# Mutating a minibinder against a Rieske protein

The surface this binder covered was a patch of strands and loops on a Rieske (2Fe-2S) protein from Planctomycetota. The strands offered tryptophan, isoleucine and methionine side chains, while the loops carried histidines, an arginine and several acidic residues.

Target sequence: MVREMESTGKPAKRYITVAHLEELPEGGSLLVQKDGHDIALFRVQDEVFAMSDLCPHMGDSLSAGQLWEGTIICPRHMWAFRLKDGVCEDVPNLRATLYEVRLVEGEIQVALPPERPPLSAETGECGDCNCGR

Starting binder, a helical miniprotein of 83 residues: SSRAKKALLEIFRELGISENAVDDSYRWASERVKDKNLYDLASLYLSAARQGISFDDFVDLVRDEFSVKEIVVLKKAIIRAAQ

This is the structural model for those sequences.
């Protein structure tokens, strides 16, 4: 079988650089806003994890929470989400949205889904997420 | 046994959780939170639970008086026992 062919029409995962590793110390959390996504980054025991910053419980910022024993504790009601698979320990059927992470020459890169088109009947060129800065 | 363990046992009774799990839950929790703080928090939650207050609402009542770690340890001691 030939190697993966990008010209076959299926989009490859799009990795983007969201931060440098030096911006994320051990035990640290960082919020990065890229391509219309709020991305929470965590560094624990020299591993880097990325997830949507939006807590699936009530929408609070996960990067503002506390890391504890392999989980991130949401600041509102202290629900715990596992860093490795996103599973909520309070309600196991609930998951935080994880993104794949790779480190390339000191850069933290995250695989994001394709950018979404505007959701409402076009509200203006500068109103979409973070695309108009 | 400690007053913190007894308070945890009463929470288990109130919530219908197997009392057989209390020893493991208490041992786990006591490795993480001082017994006095665990007792104070568990006693407050027991009172709240008897009034039908959810743990989420209880968090809002005590977050200014207890650390995130103390509150999470109590919650996990209960949740792990209910699994």
């Amino acid at each position: 079988m030939v190697r993966e062919m990008e010209s076959t029409g299926k989009p490859a995962k799009r990795y983007i650089t969201v931060a440098h590793l030096e911006e994320l110390p051990e035990g640290g959390s960082l919020l990065v806003q890229k391509d219309g996504h709020d991305i929470a980054l965590f560094r624990v025991q020299d591993e880097v994890f990325a997830m949507s910053d939006l807590c699936p419980h009530m929408g609070d910022s996960l990067s503002a929470g506390q890391l504890w024993e392999g989980t991130i504790i949401c600041p509102r009601h202290m629900w715990a989400f596992r860093l490795k698979d996103g599973v909520c320990e309070d309600v196991p059927n609930l998951r935080a949205t994880l993104y794949e992470v790779r480190l390339v020459e000191g850069e933290i890169q995250v695989a994001l889904p394709p950018e979404r088109p505007p959701l409402s009947a076009e509200t203006g060129e500068c109103g979409d997420c973070n695309c108009g800065r | 046994s400690s007053r913190a363990k007894k308070a945890l046992l009463e929470i288990f009774r109130e919530l219908g959780i197997s009392e057989n799990a209390v020893d493991d839950s208490y041992r786990w929790a006591s490795e993480r939170v001082k017994d006095k703080n665990l007792y104070d928090l568990a006693s407050l939650y027991l009172s709240a639970a008897r009034q039908g207050i959810s743990f989420d609402d209880f968090v809002d009542l005590v977050r200014d008086e207890f650390s995130v770690k103390e509150i999470v340890v109590l919650k996990k001691a209960i949740i792990r026992a209910a699994q």

All structures and outcomes here were computed, and none was checked at the bench. Each design was made from the best one so far, which I'll call the template.

## 1. V59M

Against the target, the V59M form was predicted to perform far worse than the template. Met59, on binder helix 4, touched target His77 and Met78 as valine had, but binder Asp56 lost its hydrogen bond and packing with target Trp79. The longer side chain may have nudged the helix out of position.

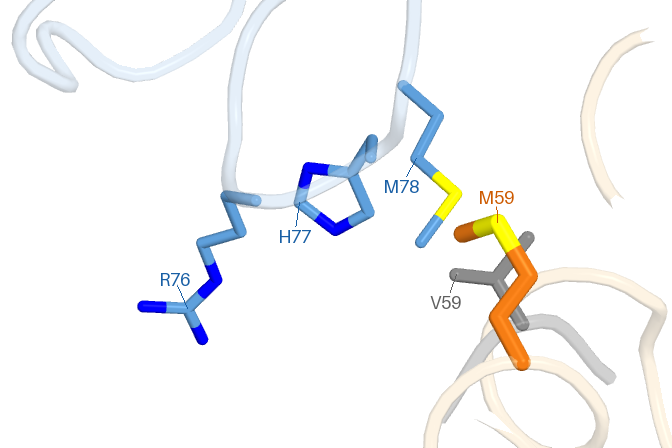
V59M, with the old side chain in gray, the new one in orange, and target Arg76, His77 and Met78 in blue. Throughout, dashed lines are the polar contacts of just the one model drawn; the discussion ignores those that don't recur across predictions.

## 2. D56P and K75R

Once D56P and K75R were introduced, the modelled interaction weakened sharply. On binder helix 4, Pro56 kept contact with target His77 but lost Trp79, to which its side chain could offer no hydrogen bond. On helix 5, Arg75 lacked the lysine's salt bridge to target Asp90 and its bond to the target's Met78 backbone. Either mutation could have been responsible.

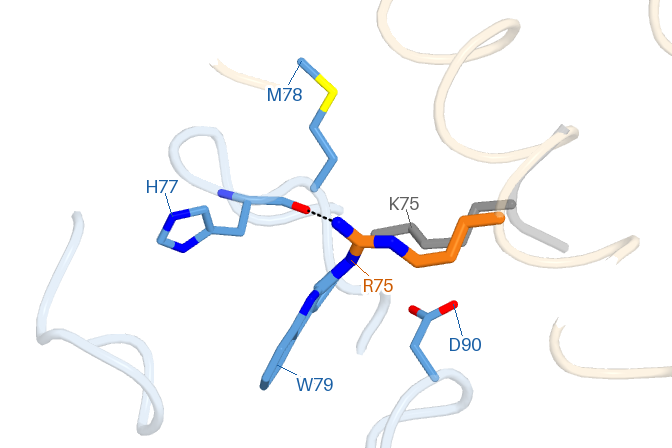
K75R beside target His77, Met78, Trp79 and Asp90.

## 3. A49L and R63M

With A49L and R63M engineered in, the target was expected to find the binder a looser partner. Position 49, on binder helix 3, had no steady target contact in either form. The likelier cause lay in a binder loop, where Met63 still leaned on target Met78 but could not replace the arginine's hydrogen bonds to the backbone of target Pro75 and Arg76.

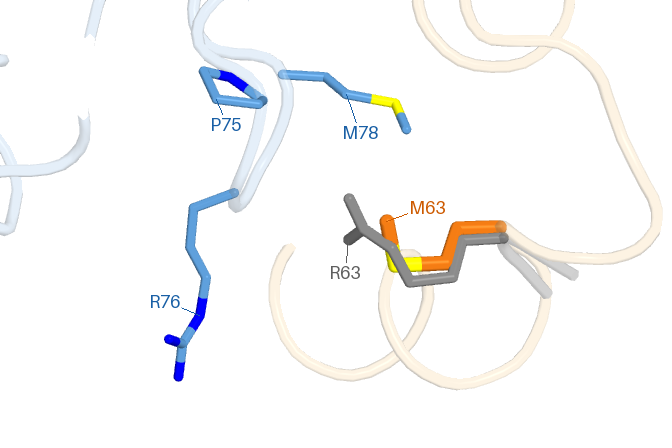
R63M beside target Pro75, Arg76 and Met78.

## 4. V68T and I79V

The form carrying V68T and I79V performed worse than the template in the predictions. Both helix 5 positions kept their neighbors, and Thr68 also reached target Ile73. Elsewhere, binder Arg63 left target Met78 and sat near the like-charged target Arg76, while binder Lys75 lost its bond to the Met78 backbone. These indirect shifts may explain the setback.

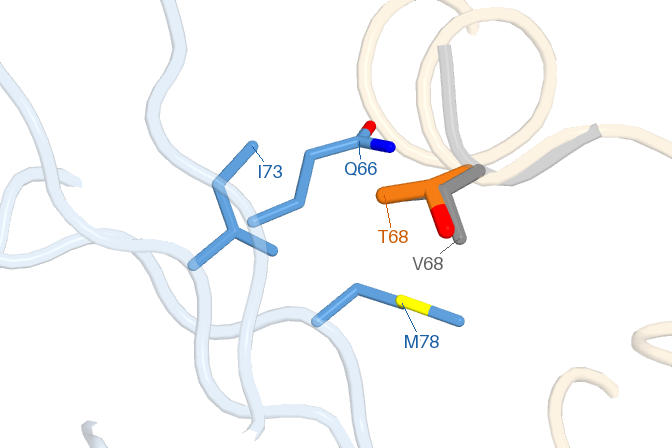
V68T with target Gln66, Ile73 and Met78.

## 5. R63Y

Once R63Y was introduced, the predicted interaction weakened. Binder Tyr63 only grazed target Met78, and the bonds to the backbone of target Pro75 and Arg76 disappeared. Arginine's flexible reach and hydrogen-bond donors probably suited those carbonyls better than a rigid ring did.

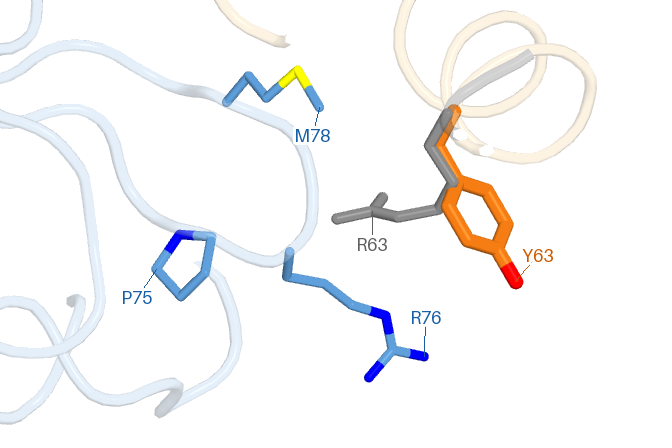
R63Y with target Pro75, Arg76 and Met78.

## 6. R13N and D60H

Engineering in R13N and D60H gave the target a tighter predicted partner. Position 13, on binder helix 1, made no lasting target contact before or after. On helix 4, Asp60 had only brushed target Arg76 and His77, whereas His60 rested against both and hydrogen-bonded to His77. That suggests D60H mattered more, although it was never tried alone. Both mutations entered the template.

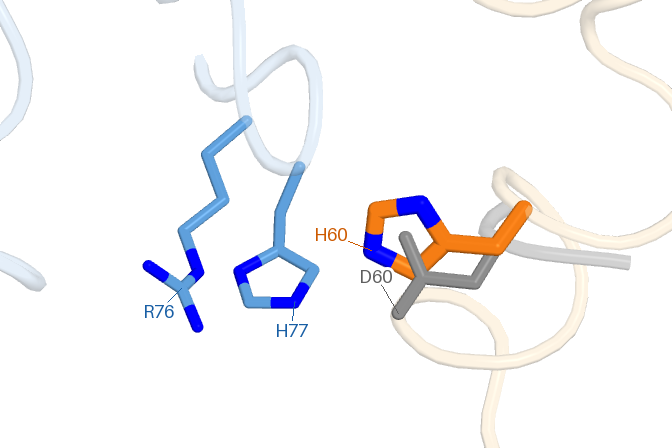
D60H next to target Arg76 and His77.

## 7. V59L and V68N

Against the target, the V59L and V68N form was computed to fare far worse than the template, and no reliable pose emerged. Binder Val59 had touched target Met78, and binder Val68 had covered target Gln66, Ile73 and Met78. Extra bulk at one position or a polar amide at the other could have spoiled this largely nonpolar fit.

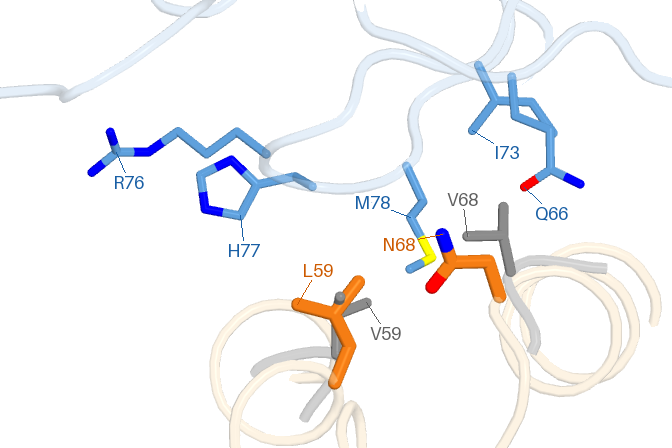
V68N and V59L among target Gln66, Ile73, Arg76, His77 and Met78.

## 8. K69E and I79M

Once K69E and I79M were introduced, the modelled interaction strengthened. On binder helix 5, Glu69 kept the lysine's contact with target Trp68 and added a hydrogen bond, as a carboxylate can do with an indole NH. Binder Met79 lay against target Asp90, much as isoleucine had. The new bond is a plausible explanation, but the mutations were not separated. Both were carried forward.

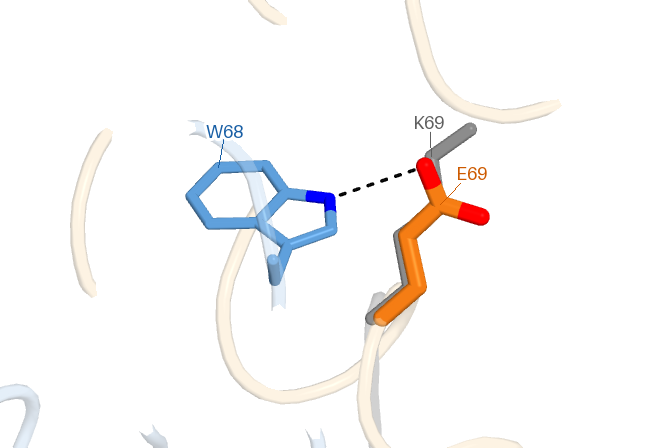
K69E beside target Trp68.

## 9. D56H and V59F

With D56H and V59F built in, the binder was predicted to be a far looser partner and could not be placed with confidence. The pair removed binder Asp56, which had hydrogen-bonded to target Trp79, and put a large ring where binder Val59 had met target Met78. Either change might have unseated helix 4.

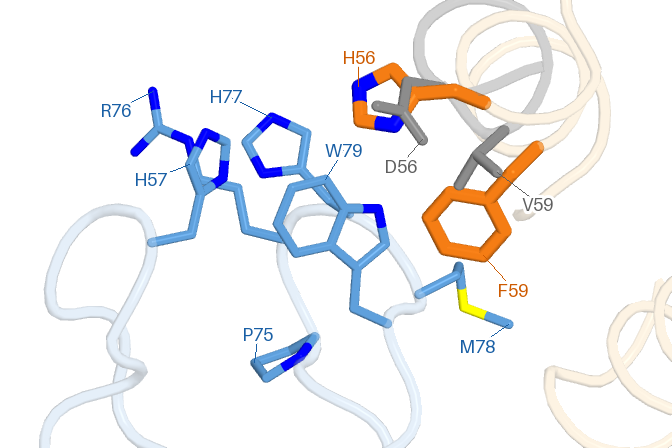
D56H and V59F near target His57, His77, Met78 and Trp79.

## 10. E69Y and V72E

The E69Y and V72E form performed far worse than the template in the calculations, with no dependable pose. Binder Glu69 had bonded to target Trp68, and binder Val72 had sat against target Trp68 and Ile73. Losing that bond may have hurt, as may placing an acid on a nonpolar patch near target Glu89 and Asp90.

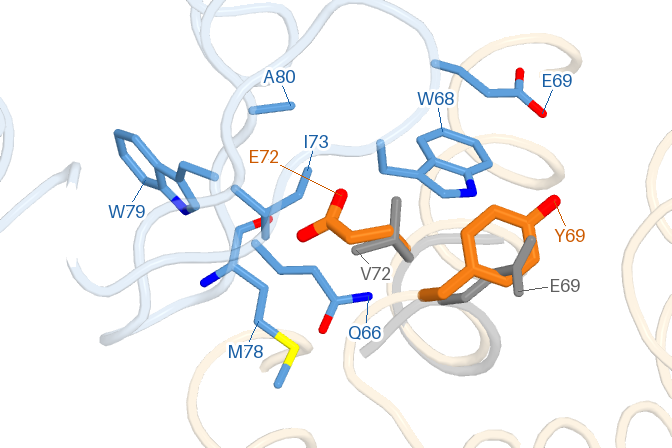
E69Y and V72E laid onto the earlier design's pose, with target Trp68, Glu69, Ile73 and Met78.

## 11. R63Y and K76E

Once R63Y and K76E went in, the predicted interaction weakened greatly and the pose became uncertain. R63Y had already cost the binder its bonds to the target backbone in design 5. K76E also reversed the charge of a helix 5 lysine that had paired with target Glu89, probably compounding the damage.

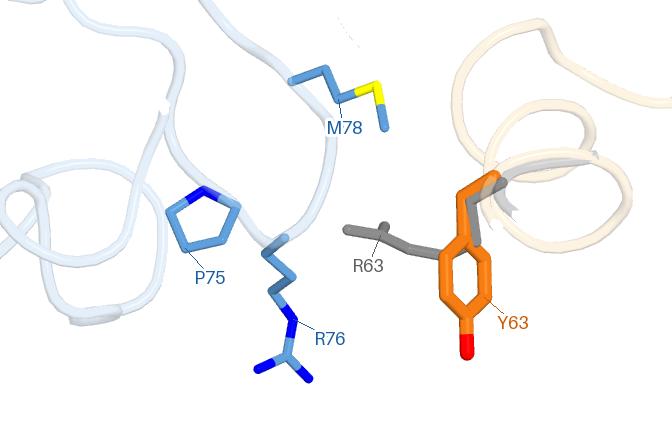
R63Y laid onto the earlier design's pose, beside target Pro75, Arg76 and Met78.

## 12. M79Q

With M79Q engineered in, the target was expected to find the binder a looser partner. Binder Gln79 traded methionine's packing against target Asp90 for a hydrogen bond to it. That bond may not have repaid the lost packing and the cost of stripping water from an amide.

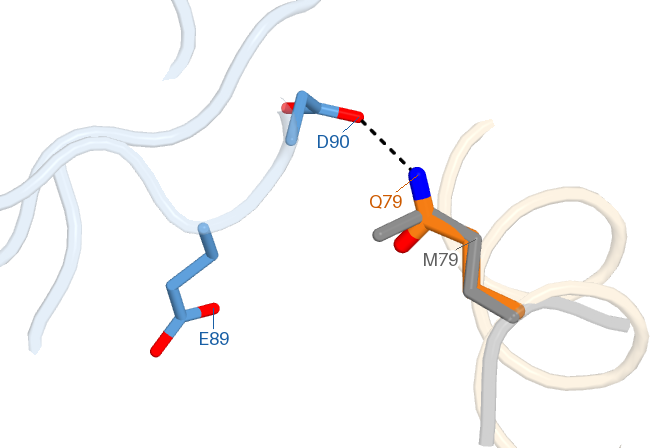
M79Q near target Glu89 and Asp90.

## 13. K76E

Against the target, the K76E form was predicted to do far worse than the template. Binder Lys76 had lain along target Trp68 and formed a salt bridge with target Glu89. Glutamate lost both interactions and brought negative charge close to target Glu89 and Asp90, so repulsion likely contributed.

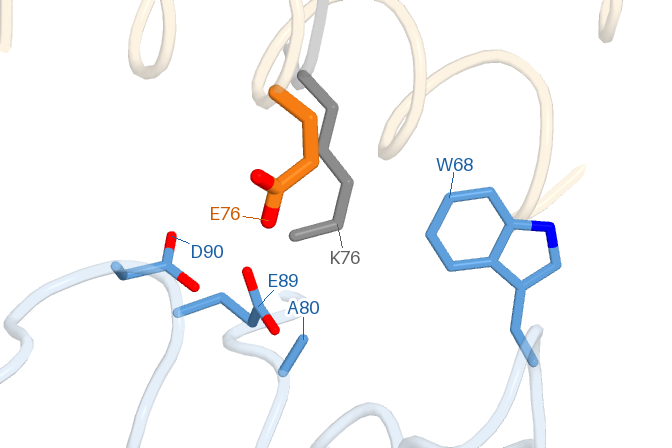
K76E with target Trp68, Ala80, Glu89 and Asp90.

## 14. R63N and K75Q

Introducing R63N and K75Q weakened the computed interaction severely, leaving no trustworthy pose. Binder Arg63 had bonded to the backbone of target Pro75 and Arg76, while binder Lys75 had engaged target Asp90 and the Met78 backbone. The shorter, neutral amides presumably lacked the reach or charge for those jobs.

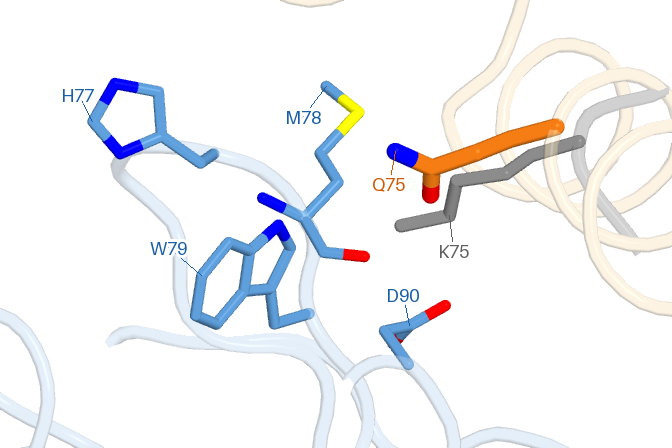
K75Q beside target His77, Met78, Trp79 and Asp90.

## 15. H60S and K75F

Engineering in H60S and K75F made the binder a much looser predicted partner, with no convincing placement. Serine was probably too short to copy the bond from binder His60 to target His77, and phenylalanine could not replace the salt bridge from binder Lys75 to target Asp90. Their separate costs remained unknown.

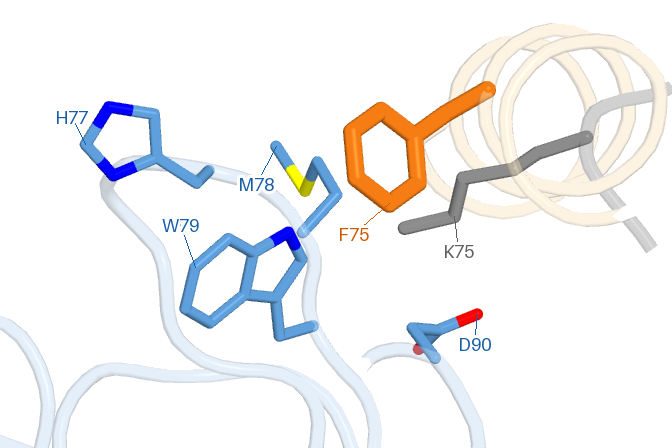
K75F with target His77, Met78, Trp79 and Asp90.

## 16. V72R

Against the target, the V72R form was predicted to perform better than the template. On binder helix 5, Arg72 preserved valine's contacts with target Trp68 and Ile73 and extended to target Ala80. It also formed salt bridges with target Glu89 and Asp90 and hydrogen-bonded to the target's Met78 backbone, a bond that binder Lys75 gave up.

Arginine apparently suited both parts of this site, with its hydrocarbon stem covering the nonpolar patch and its charged tip reaching the acids. V72R joined the template.

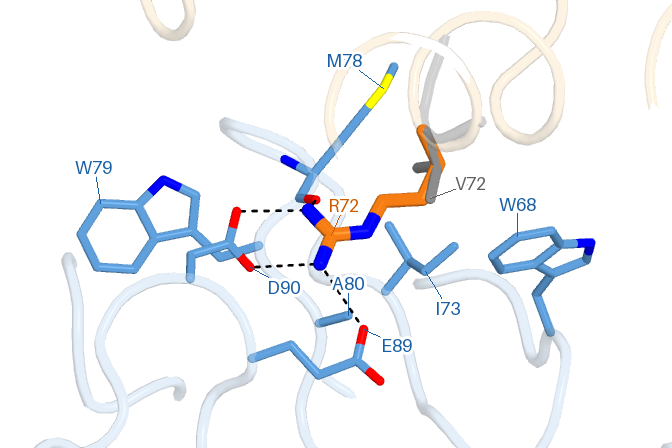
V72R among target Trp68, Ile73, Met78, Ala80, Glu89 and Asp90.

## 17. V68L and I71R

Once V68L and I71R were introduced, the modelled interaction weakened drastically, and the pose was unresolved. Binder Val68 and Ile71, both on helix 5, had nestled against target Met78. Burying a charge there could have been costly, though the larger leucine may also have interfered.

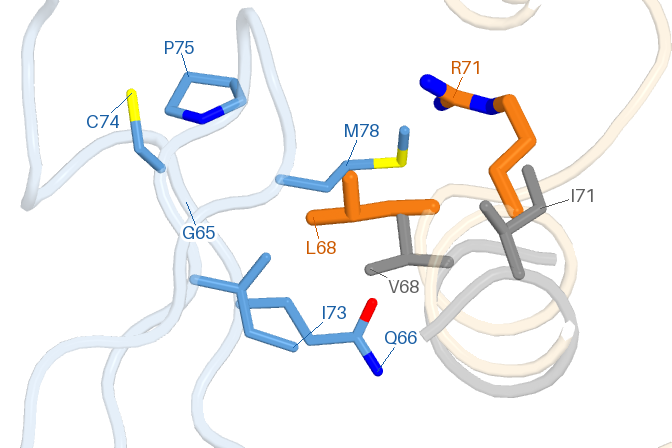
V68L and I71R near target Gln66, Ile73, Pro75 and Met78.

## 18. V68M

With V68M engineered in, the target was expected to find an essentially unchanged partner. Binder Met68 kept target Gln66 and Met78 and exchanged target Ile73 for Gly65 and Pro75, while binder Arg63 slipped off Met78. Gains and losses seemed to cancel, and the template kept valine.

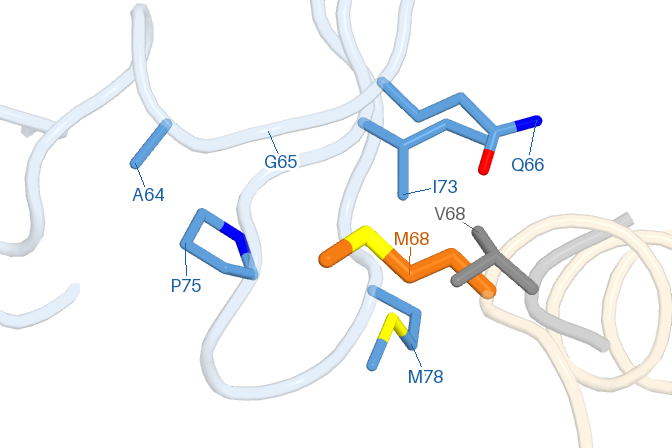
V68M with target Gly65, Gln66, Ile73, Pro75 and Met78.

## 19. V68F and R72T

The V68F and R72T form was computed to perform far worse than the template and gave no credible pose. Threonine could not supply the salt bridges from binder Arg72 to target Glu89 and Asp90. The rigid ring at binder position 68 may also have crowded a site that had accepted flexible methionine.

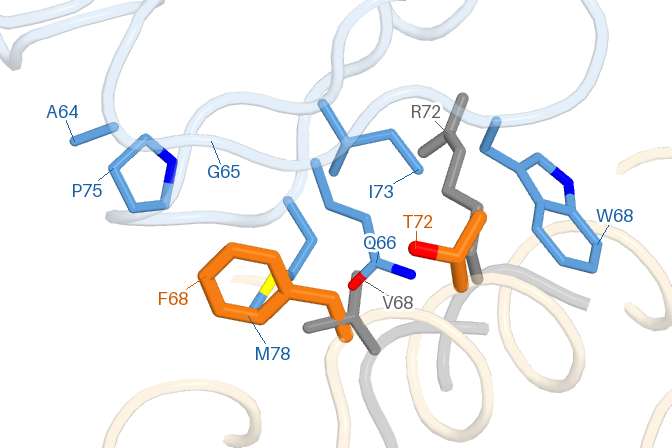
R72T and V68F near target Gln66, Trp68, Ile73 and Met78.

## The resulting binder

Design 16 was the best overall, carrying R13N, D60H, K69E, V72R and I79M. It was predicted to do far better than the starting binder, and its interface was modelled with confidence.

Final sequence: SSRAKKALLEIFNELGISENAVDDSYRWASERVKDKNLYDLASLYLSAARQGISFDDFVHLVRDEFSVEEIRVLKKAIMRAAQ

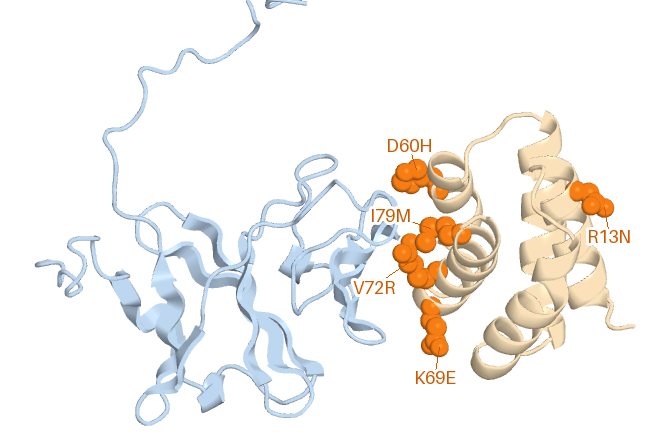
The whole final complex, with the target in pale blue, the binder in pale orange and the side chains that differ from the start as orange spheres.

## What this target wants

The predictions favored positive charge on helix 5 facing target Glu89 and Asp90, supplied by binder Arg72, Lys75 and Lys76. Beside them, at position 79, methionine did better than glutamine. Target Trp68 was surrounded by binder Trp28, Arg32, Glu69, Arg72, Val73 and Lys76, with the glutamate providing a hydrogen bond. Binder Arg32 also paired with the target's own Glu69, but positions 28, 32 and 73 were never varied.

Around target Met78, the favored binder residues were aliphatic: Val59, Ile71, and valine or methionine at 68. Hydrogen bonds bordered that patch, from binder Asp56 to target Trp79, binder His60 to target His77, and binder Arg63 to the backbone of target Pro75 and Arg76.

The clearest things to avoid in the binder, judging by single-mutation predictions, were methionine at 59, tyrosine at 63, glutamate at 76 and glutamine at 79. Replacing Asp56, Ile71 or Lys75, or putting an acid at 72, also looked unfavorable, though that evidence came only from paired mutations.